Interviewer: How does this 63-residue minibinder sit on its target, a HipA-like C-terminal domain-containing protein from Alphaproteobacteria?

Target: MIDNHRRAGKLDAPLAVAAIEEQVRRNTAFDYKAGIKVLPQAARDGRAVNYRQLAEAGGVLKPEDTWHQHVAQKIPLSQIVDYGHAHDMPALTALVETKQGVTESILAGFQKGLEDTGIRVPVGRTIEEFYRAKRRRFFEWASEQ

Starting design: MFDEEKIKWFDEEFGDEMRAISYAKNKELIKKLFDKYKKMFIKEFGRAEGFAKYFLYFLKLLQ

Designer: All structures and binding effects here are computed, not measured. The binder's first helix makes most of the contact: Asp11 meets target Trp67 and His68, Arg19 and Ala20 lie against target Tyr51, and Glu17 hydrogen-bonds to target Thr103 and Ser105. The second helix forms a salt bridge from Lys32 to target Glu104, and the third covers target His68.

Interviewer: Binder Ile21, in the first helix, grazes target Ser105. Any binding penalty from isoleucine 21 to leucine?

Designer: None; it's a predicted bonus, and this mutant becomes the working design. Leucine also just grazes that serine, but binder Arg19 gains target Val71 and Gln73, while binder Tyr23 trades target Gly109 for Tyr51. Leucine's greater preference for helices may help.

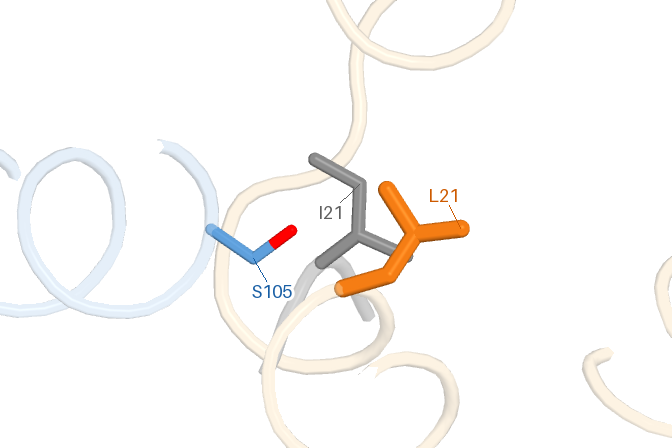
Isoleucine 21 to leucine beside target Ser105, with the old side chain gray, the new orange and the target blue. In every panel, a dashed line is a polar contact in that particular model; the description keeps to bonds found in a majority of the models.

Interviewer: Would glutamate 17 to aspartate, with lysine 53 to glutamate, change binding? The former bonds to target Thr103 and Ser105; the latter, in the third helix, has no lasting contact.

Designer: Yes, predicted binding is stronger, and both join the working design. Binder Asp17 keeps the hydrogen bond to target Thr103, the pose shifts, and binder Tyr23 gains target Ser78, Gly109 and Lys112. The shorter acid may reseat the helix, though either mutation could be responsible.

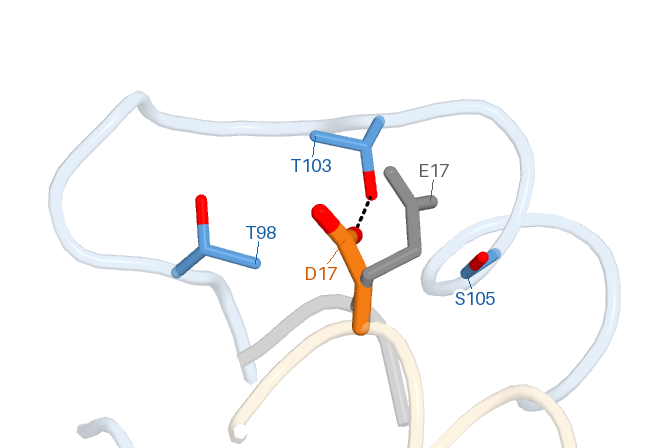
Glutamate 17 to aspartate near target Thr98, Thr103 and Ser105.

Interviewer: Evaluate aspartate 3 to alanine, aspartate 16 to glutamate and tyrosine 57 to tryptophan. Only position 16 now has steady contacts, with target Asn50 and Thr98.

Designer: A far worse binder, by prediction. No reliable pose emerges, so contacts cannot identify the cause.

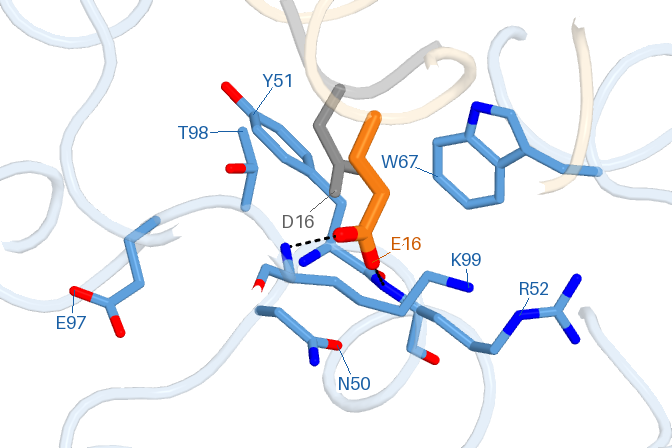
Aspartate 16 to glutamate near target Asn50, Arg52 and Thr98.

Interviewer: Any penalty from glutamate 4 to leucine, against target Trp67, plus aspartate 16 to arginine, against target Asn50 and Thr98?

Designer: Yes, a large predicted penalty, with no dependable placement. Arginine may be repelled by nearby target Arg52 and Lys99, although the leucine could also contribute.

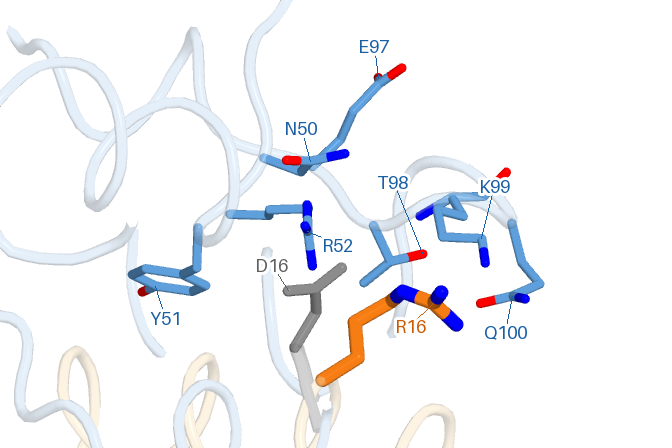
Aspartate 16 to arginine, overlaid on the earlier pose near target Arg52 and Lys99.

Interviewer: Would aspartate 3 to glutamine and leucine 29 to alanine alter binding? The aspartate is in a loop without steady contact; the second-helix leucine touches target Glu104.

Designer: Yes, modelled binding is weaker. Alanine still touches that glutamate, and binder Glu13 gains a salt bridge to target Lys99. Losing leucine's bulk may loosen the packing, but that effect isn't isolated.

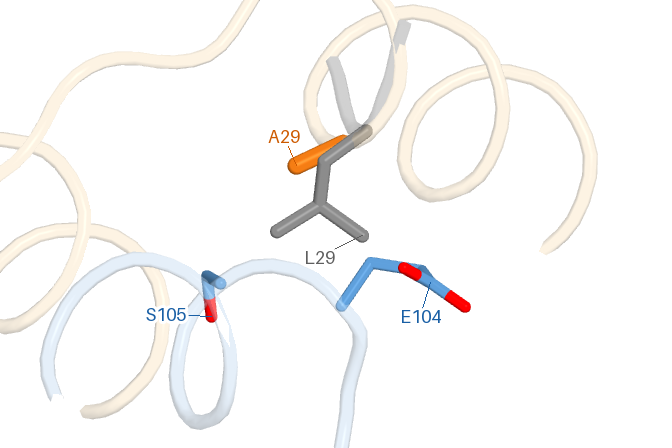
Leucine 29 to alanine beside target Glu104 and Ser105.

Interviewer: Alanine 20 to tyrosine, with phenylalanine 58 to histidine: better, worse or equivalent? The alanine rests against target Ser105 and Ile106, the phenylalanine against target Val71.

Designer: Predicted to be far worse, with no clear pose. Tyrosine may be too large for the alanine's space, or histidine may weaken the third helix's hydrophobic packing.

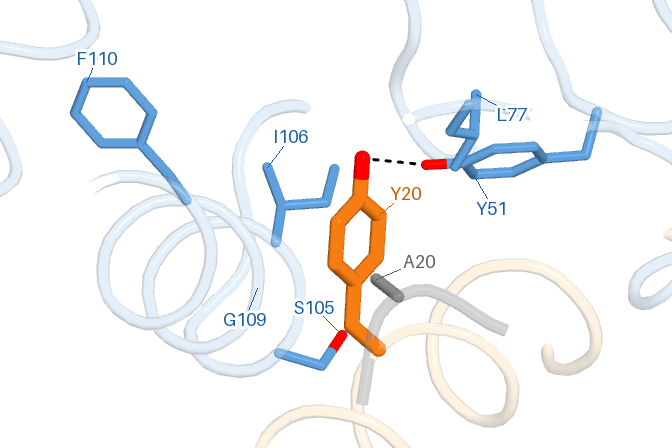
Alanine 20 to tyrosine among target Tyr51, Ser105 and Ile106.

Interviewer: Any cost to aspartate 17 to threonine, alanine 24 to valine and leucine 61 to phenylalanine? Their target partners include Thr103, Ala108 and Ala72, respectively.

Designer: A heavy computed cost, and the placement is uncertain. Threonine and valine branch close to the backbone, which might strain the first helix, but no single mutation can be blamed.

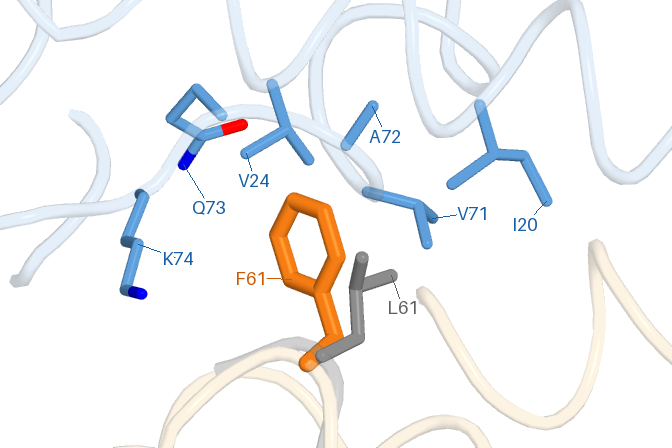
Leucine 61 to phenylalanine, overlaid on the earlier pose near target Val71, Ala72 and Lys74.

Interviewer: Would arginine 19 to tyrosine, leucine 21 to lysine and tyrosine 57 to lysine make a difference? The arginine touches target Tyr51, the leucine brushes target Ser105, and position 57 has no steady partner.

Designer: Yes, expected binding is much weaker. Without a trustworthy pose, the three effects can't be separated.

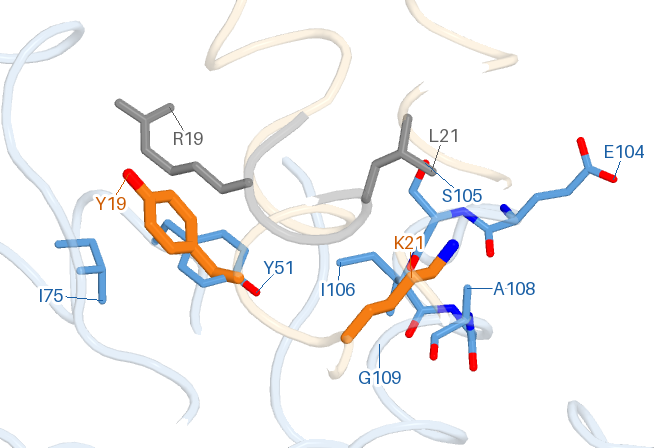
Arginine 19 to tyrosine and leucine 21 to lysine, overlaid on the earlier pose near target Tyr51 and Ser105.

Interviewer: Evaluate glycine 15 to methionine, at a first-helix position with no regular target contact.

Designer: A far worse predicted binder, lacking a settled pose. The added side chain may fit poorly among its present neighbors.

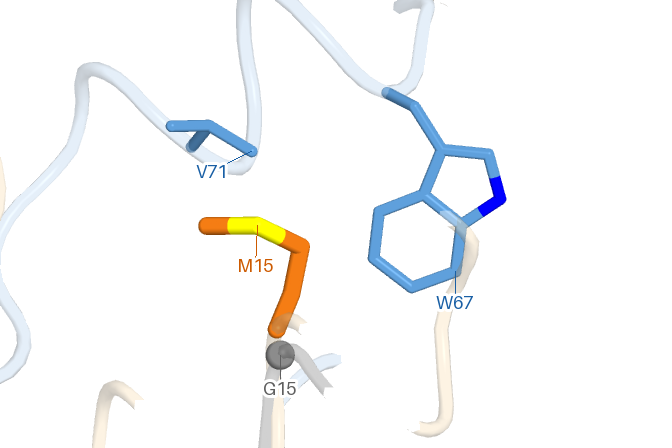
Glycine 15 to methionine near target Trp67 and Val71.

Interviewer: Any penalty from glutamate 44 to glutamine, in the second helix and away from the target?

Designer: Yes, a large one is predicted. Glutamine makes no steady contact either, so the interface doesn't explain it.

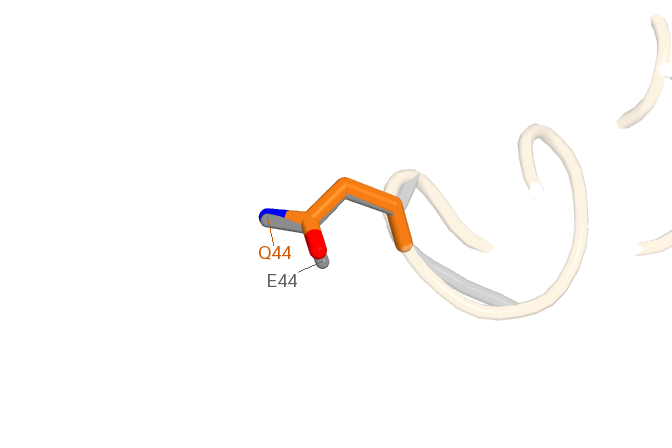
Glutamate 44 to glutamine, with no target residue close enough to draw.

Interviewer: Would aspartate 16 to threonine, arginine 19 to glutamine and tyrosine 23 to tryptophan affect binding? The first two touch target Asn50, Thr98 and Tyr51. The tyrosine nestles among target Leu77, Ser78, Gly109 and Lys112, hydrogen-bonding to target Asp116 and the Gly113 backbone.

Designer: Yes, computed binding is far weaker, with no reliable pose. Tryptophan is larger and lacks tyrosine's hydroxyl, so it may not suit that pocket, though the other mutations could matter as much.

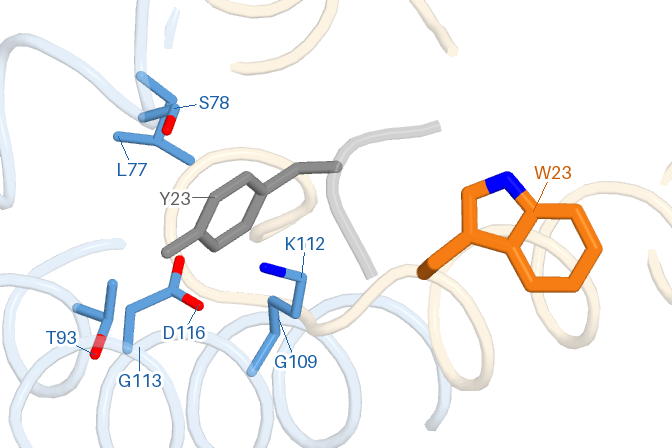
Tyrosine 23 to tryptophan, overlaid on the earlier pose among target Leu77, Gly113 and Asp116.

Interviewer: How do you rate arginine 19 to aspartate alone, against target Tyr51?

Designer: Worse, as modelled. Aspartate keeps that contact and hydrogen-bonds to target His70, but binder Asp17 and Ala20 lose packing against target Thr103 and Ile106, respectively. New hydrogen bonds apparently don't make up for a looser fit.

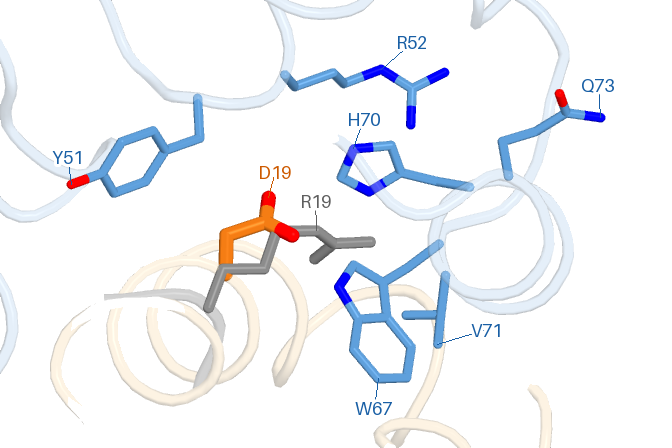
Arginine 19 to aspartate near target Tyr51 and His70.

Interviewer: Any penalty from returning aspartate 17 to glutamate, at target Thr103 and Ser105, with alanine 24 to serine, at target Ala108?

Designer: Yes, a predicted penalty. Glutamate regains its hydrogen bond to target Ser105 and serine keeps the alanine's contact, but binder Tyr23 loses its bonds to target Gly113 and Asp116. That loss may outweigh the gain.

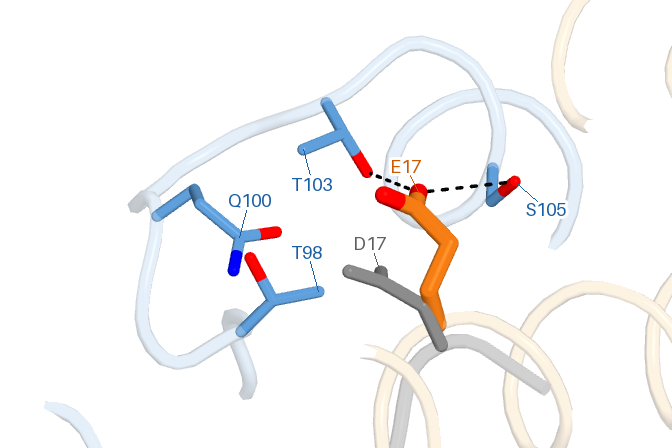
Aspartate 17 to glutamate beside target Thr103 and Ser105.

Interviewer: Would aspartate 16 to asparagine, aspartate 17 to glutamate and alanine 24 to isoleucine bind differently? Their target contacts include Thr98, Thr103 and Ala108, respectively.

Designer: Yes, much more weakly in the prediction, with the pose unresolved. Lost charge at 16 or added bulk at 24 are plausible causes.

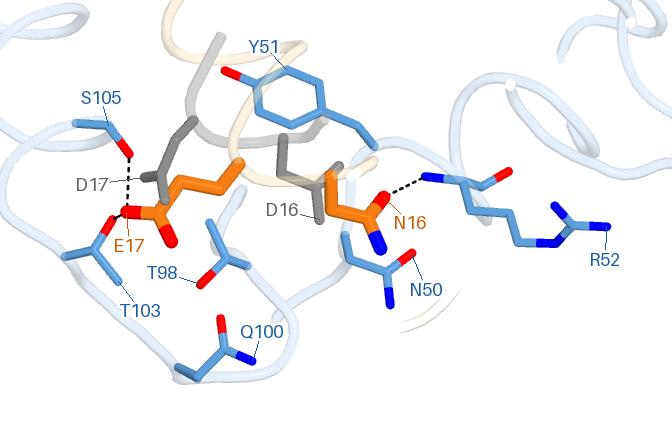
Aspartate 16 to asparagine and aspartate 17 to glutamate near target Asn50, Thr98 and Thr103.

Interviewer: Evaluate glutamate 4 to histidine, at target Trp67, with aspartate 16 to asparagine, at target Asn50 and Thr98.

Designer: This mutant is computed to be far worse and has no convincing placement. Both mutations remove negative charge, which may matter on a target face bearing Arg52 and Lys99.

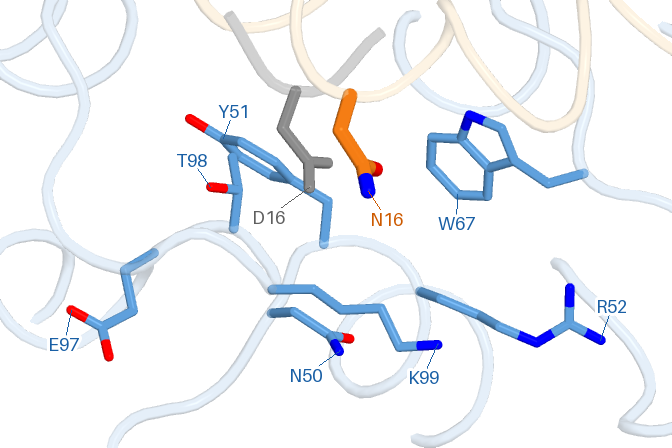
Aspartate 16 to asparagine near target Asn50, Arg52 and Lys99.

Interviewer: Any cost to aspartate 11 to glutamate and leucine 21 to glutamate? The aspartate now touches target Val71, and the leucine skims target Ser105.

Designer: A large predicted cost, without a firm pose. Both mutants that put a charge at 21 fare badly, suggesting it prefers a hydrophobic residue, though neither isolates that change.

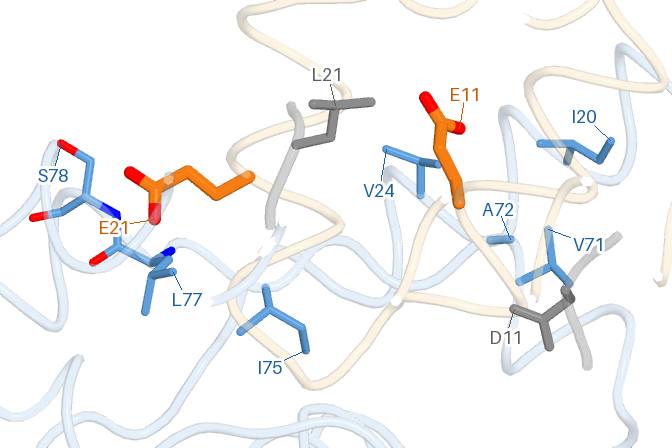
Aspartate 11 to glutamate and leucine 21 to glutamate, overlaid on the earlier pose with target Val71, Ile75 and Leu77.

Interviewer: Would aspartate 17 to glutamate, at target Thr103 and Ser105, plus arginine 19 to glutamate, at target Tyr51, change binding?

Designer: Yes, it's expected to weaken. Binder Glu19 hydrogen-bonds to the backbone of target Ile75, but the pose shifts and binder Tyr23 loses target Ser78, Gly109 and Lys112. Unseating that ring may again be the cost.

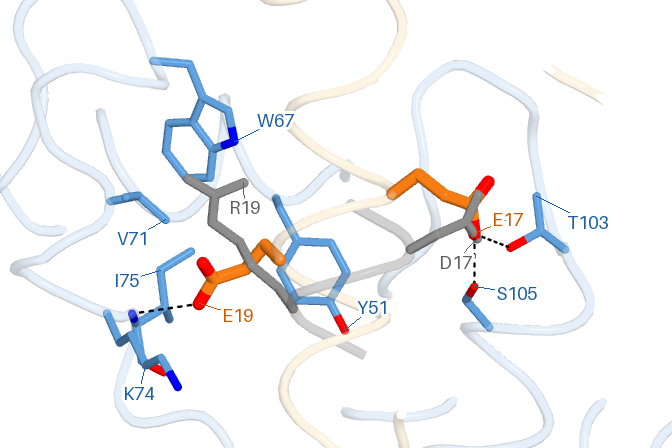
Arginine 19 to glutamate and aspartate 17 to glutamate near target Tyr51, Ile75 and Thr103.

Interviewer: Aspartate 16 to isoleucine alone, against target Asn50 and Thr98: better, worse or equivalent?

Designer: Far worse by prediction, with no credible pose. This isolates position 16 and suggests that these polar target loops favor a short acid over a branched hydrocarbon.

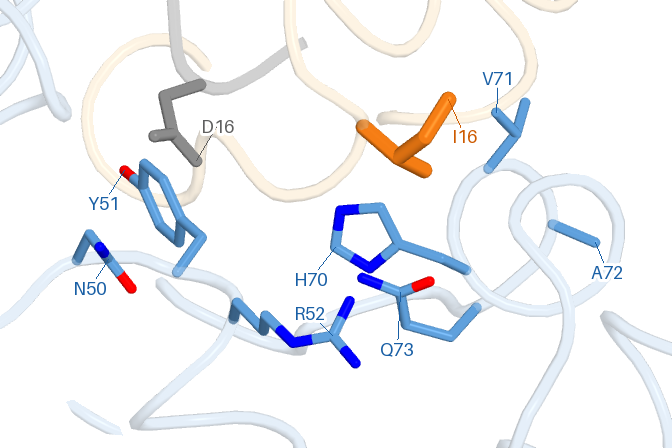
Aspartate 16 to isoleucine, overlaid on the earlier pose near target Asn50, Tyr51 and Arg52.

Interviewer: Any penalty from glycine 15 to methionine, arginine 19 to tyrosine and, in the third helix, phenylalanine 55 to lysine? Only the arginine has a steady partner, target Tyr51.

Designer: None; it's a large predicted bonus, and all three enter the working design. The pose shifts, and binder Met15 lies against target Trp67. Binder Tyr19 contacts target Tyr51, Trp67, Ile75 and Leu77, and hydrogen-bonds to that isoleucine's backbone. Binder Glu12 gains a salt bridge to target Arg52, while the new lysine has no steady contact.

Methionine and tyrosine plausibly cover this hydrophobic patch together. Methionine alone fares far worse, as does the tyrosine with other partners, so the credit belongs to the combination.

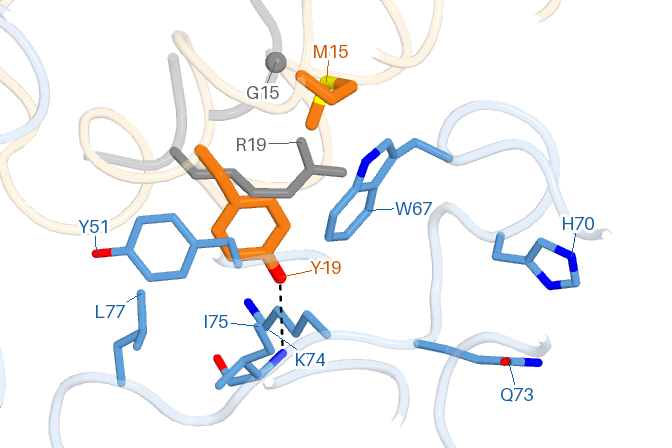
Arginine 19 to tyrosine and glycine 15 to methionine among target Tyr51, Trp67, Ile75 and Leu77.

Interviewer: Which design comes out best overall?

Designer: That mutant, which has a confidently modelled interface and is predicted to bind far better than the start. It carries Met15, Asp17, Tyr19, Leu21, Glu53 and Lys55.

Final design: MFDEEKIKWFDEEFMDDMYALSYAKNKELIKKLFDKYKKMFIKEFGRAEGFAEYKLYFLKLLQ

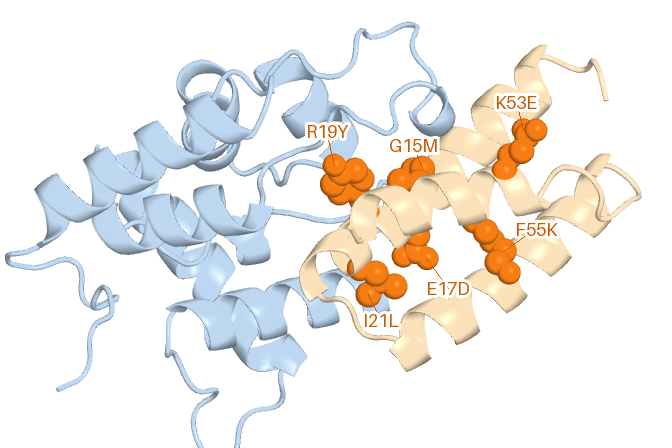
The final complex, with the target pale blue, the binder pale orange and side chains that differ from the start as orange spheres.

Interviewer: What does this target want from a binder?

Designer: The predictions favor a first helix with close hydrophobic packing and acidic flanks. Binder Met15 and Tyr19, introduced alongside Lys55, cover the patch around target Trp67. Binder Tyr23 lies between target Leu77 and Gly109 and hydrogen-bonds to target Asp116. Small alanines at binder positions 20 and 24 fit against the target helix, with leucine favored at 21.

Among the binder's acids, Asp11 bonds to the backbone of target Trp67 and His68, and Glu12 pairs with target Arg52 and Lys99. Binder Asp16 bonds to the backbone of target Lys99, and binder Asp17 to target Thr103 and Ser105. From the other helices, Lys32 pairs with target Glu104, and Tyr57 rests on the target's Trp67 loop.

The predictions argue against replacing binder Asp16, putting an acid at 19 or dislodging Tyr23. More tentatively, since those mutations come in groups, they disfavor bulk at 20 or 24 and charge at 21. They also favor judging neighboring positions together, because a side chain that hurts alone can belong to a much better combination.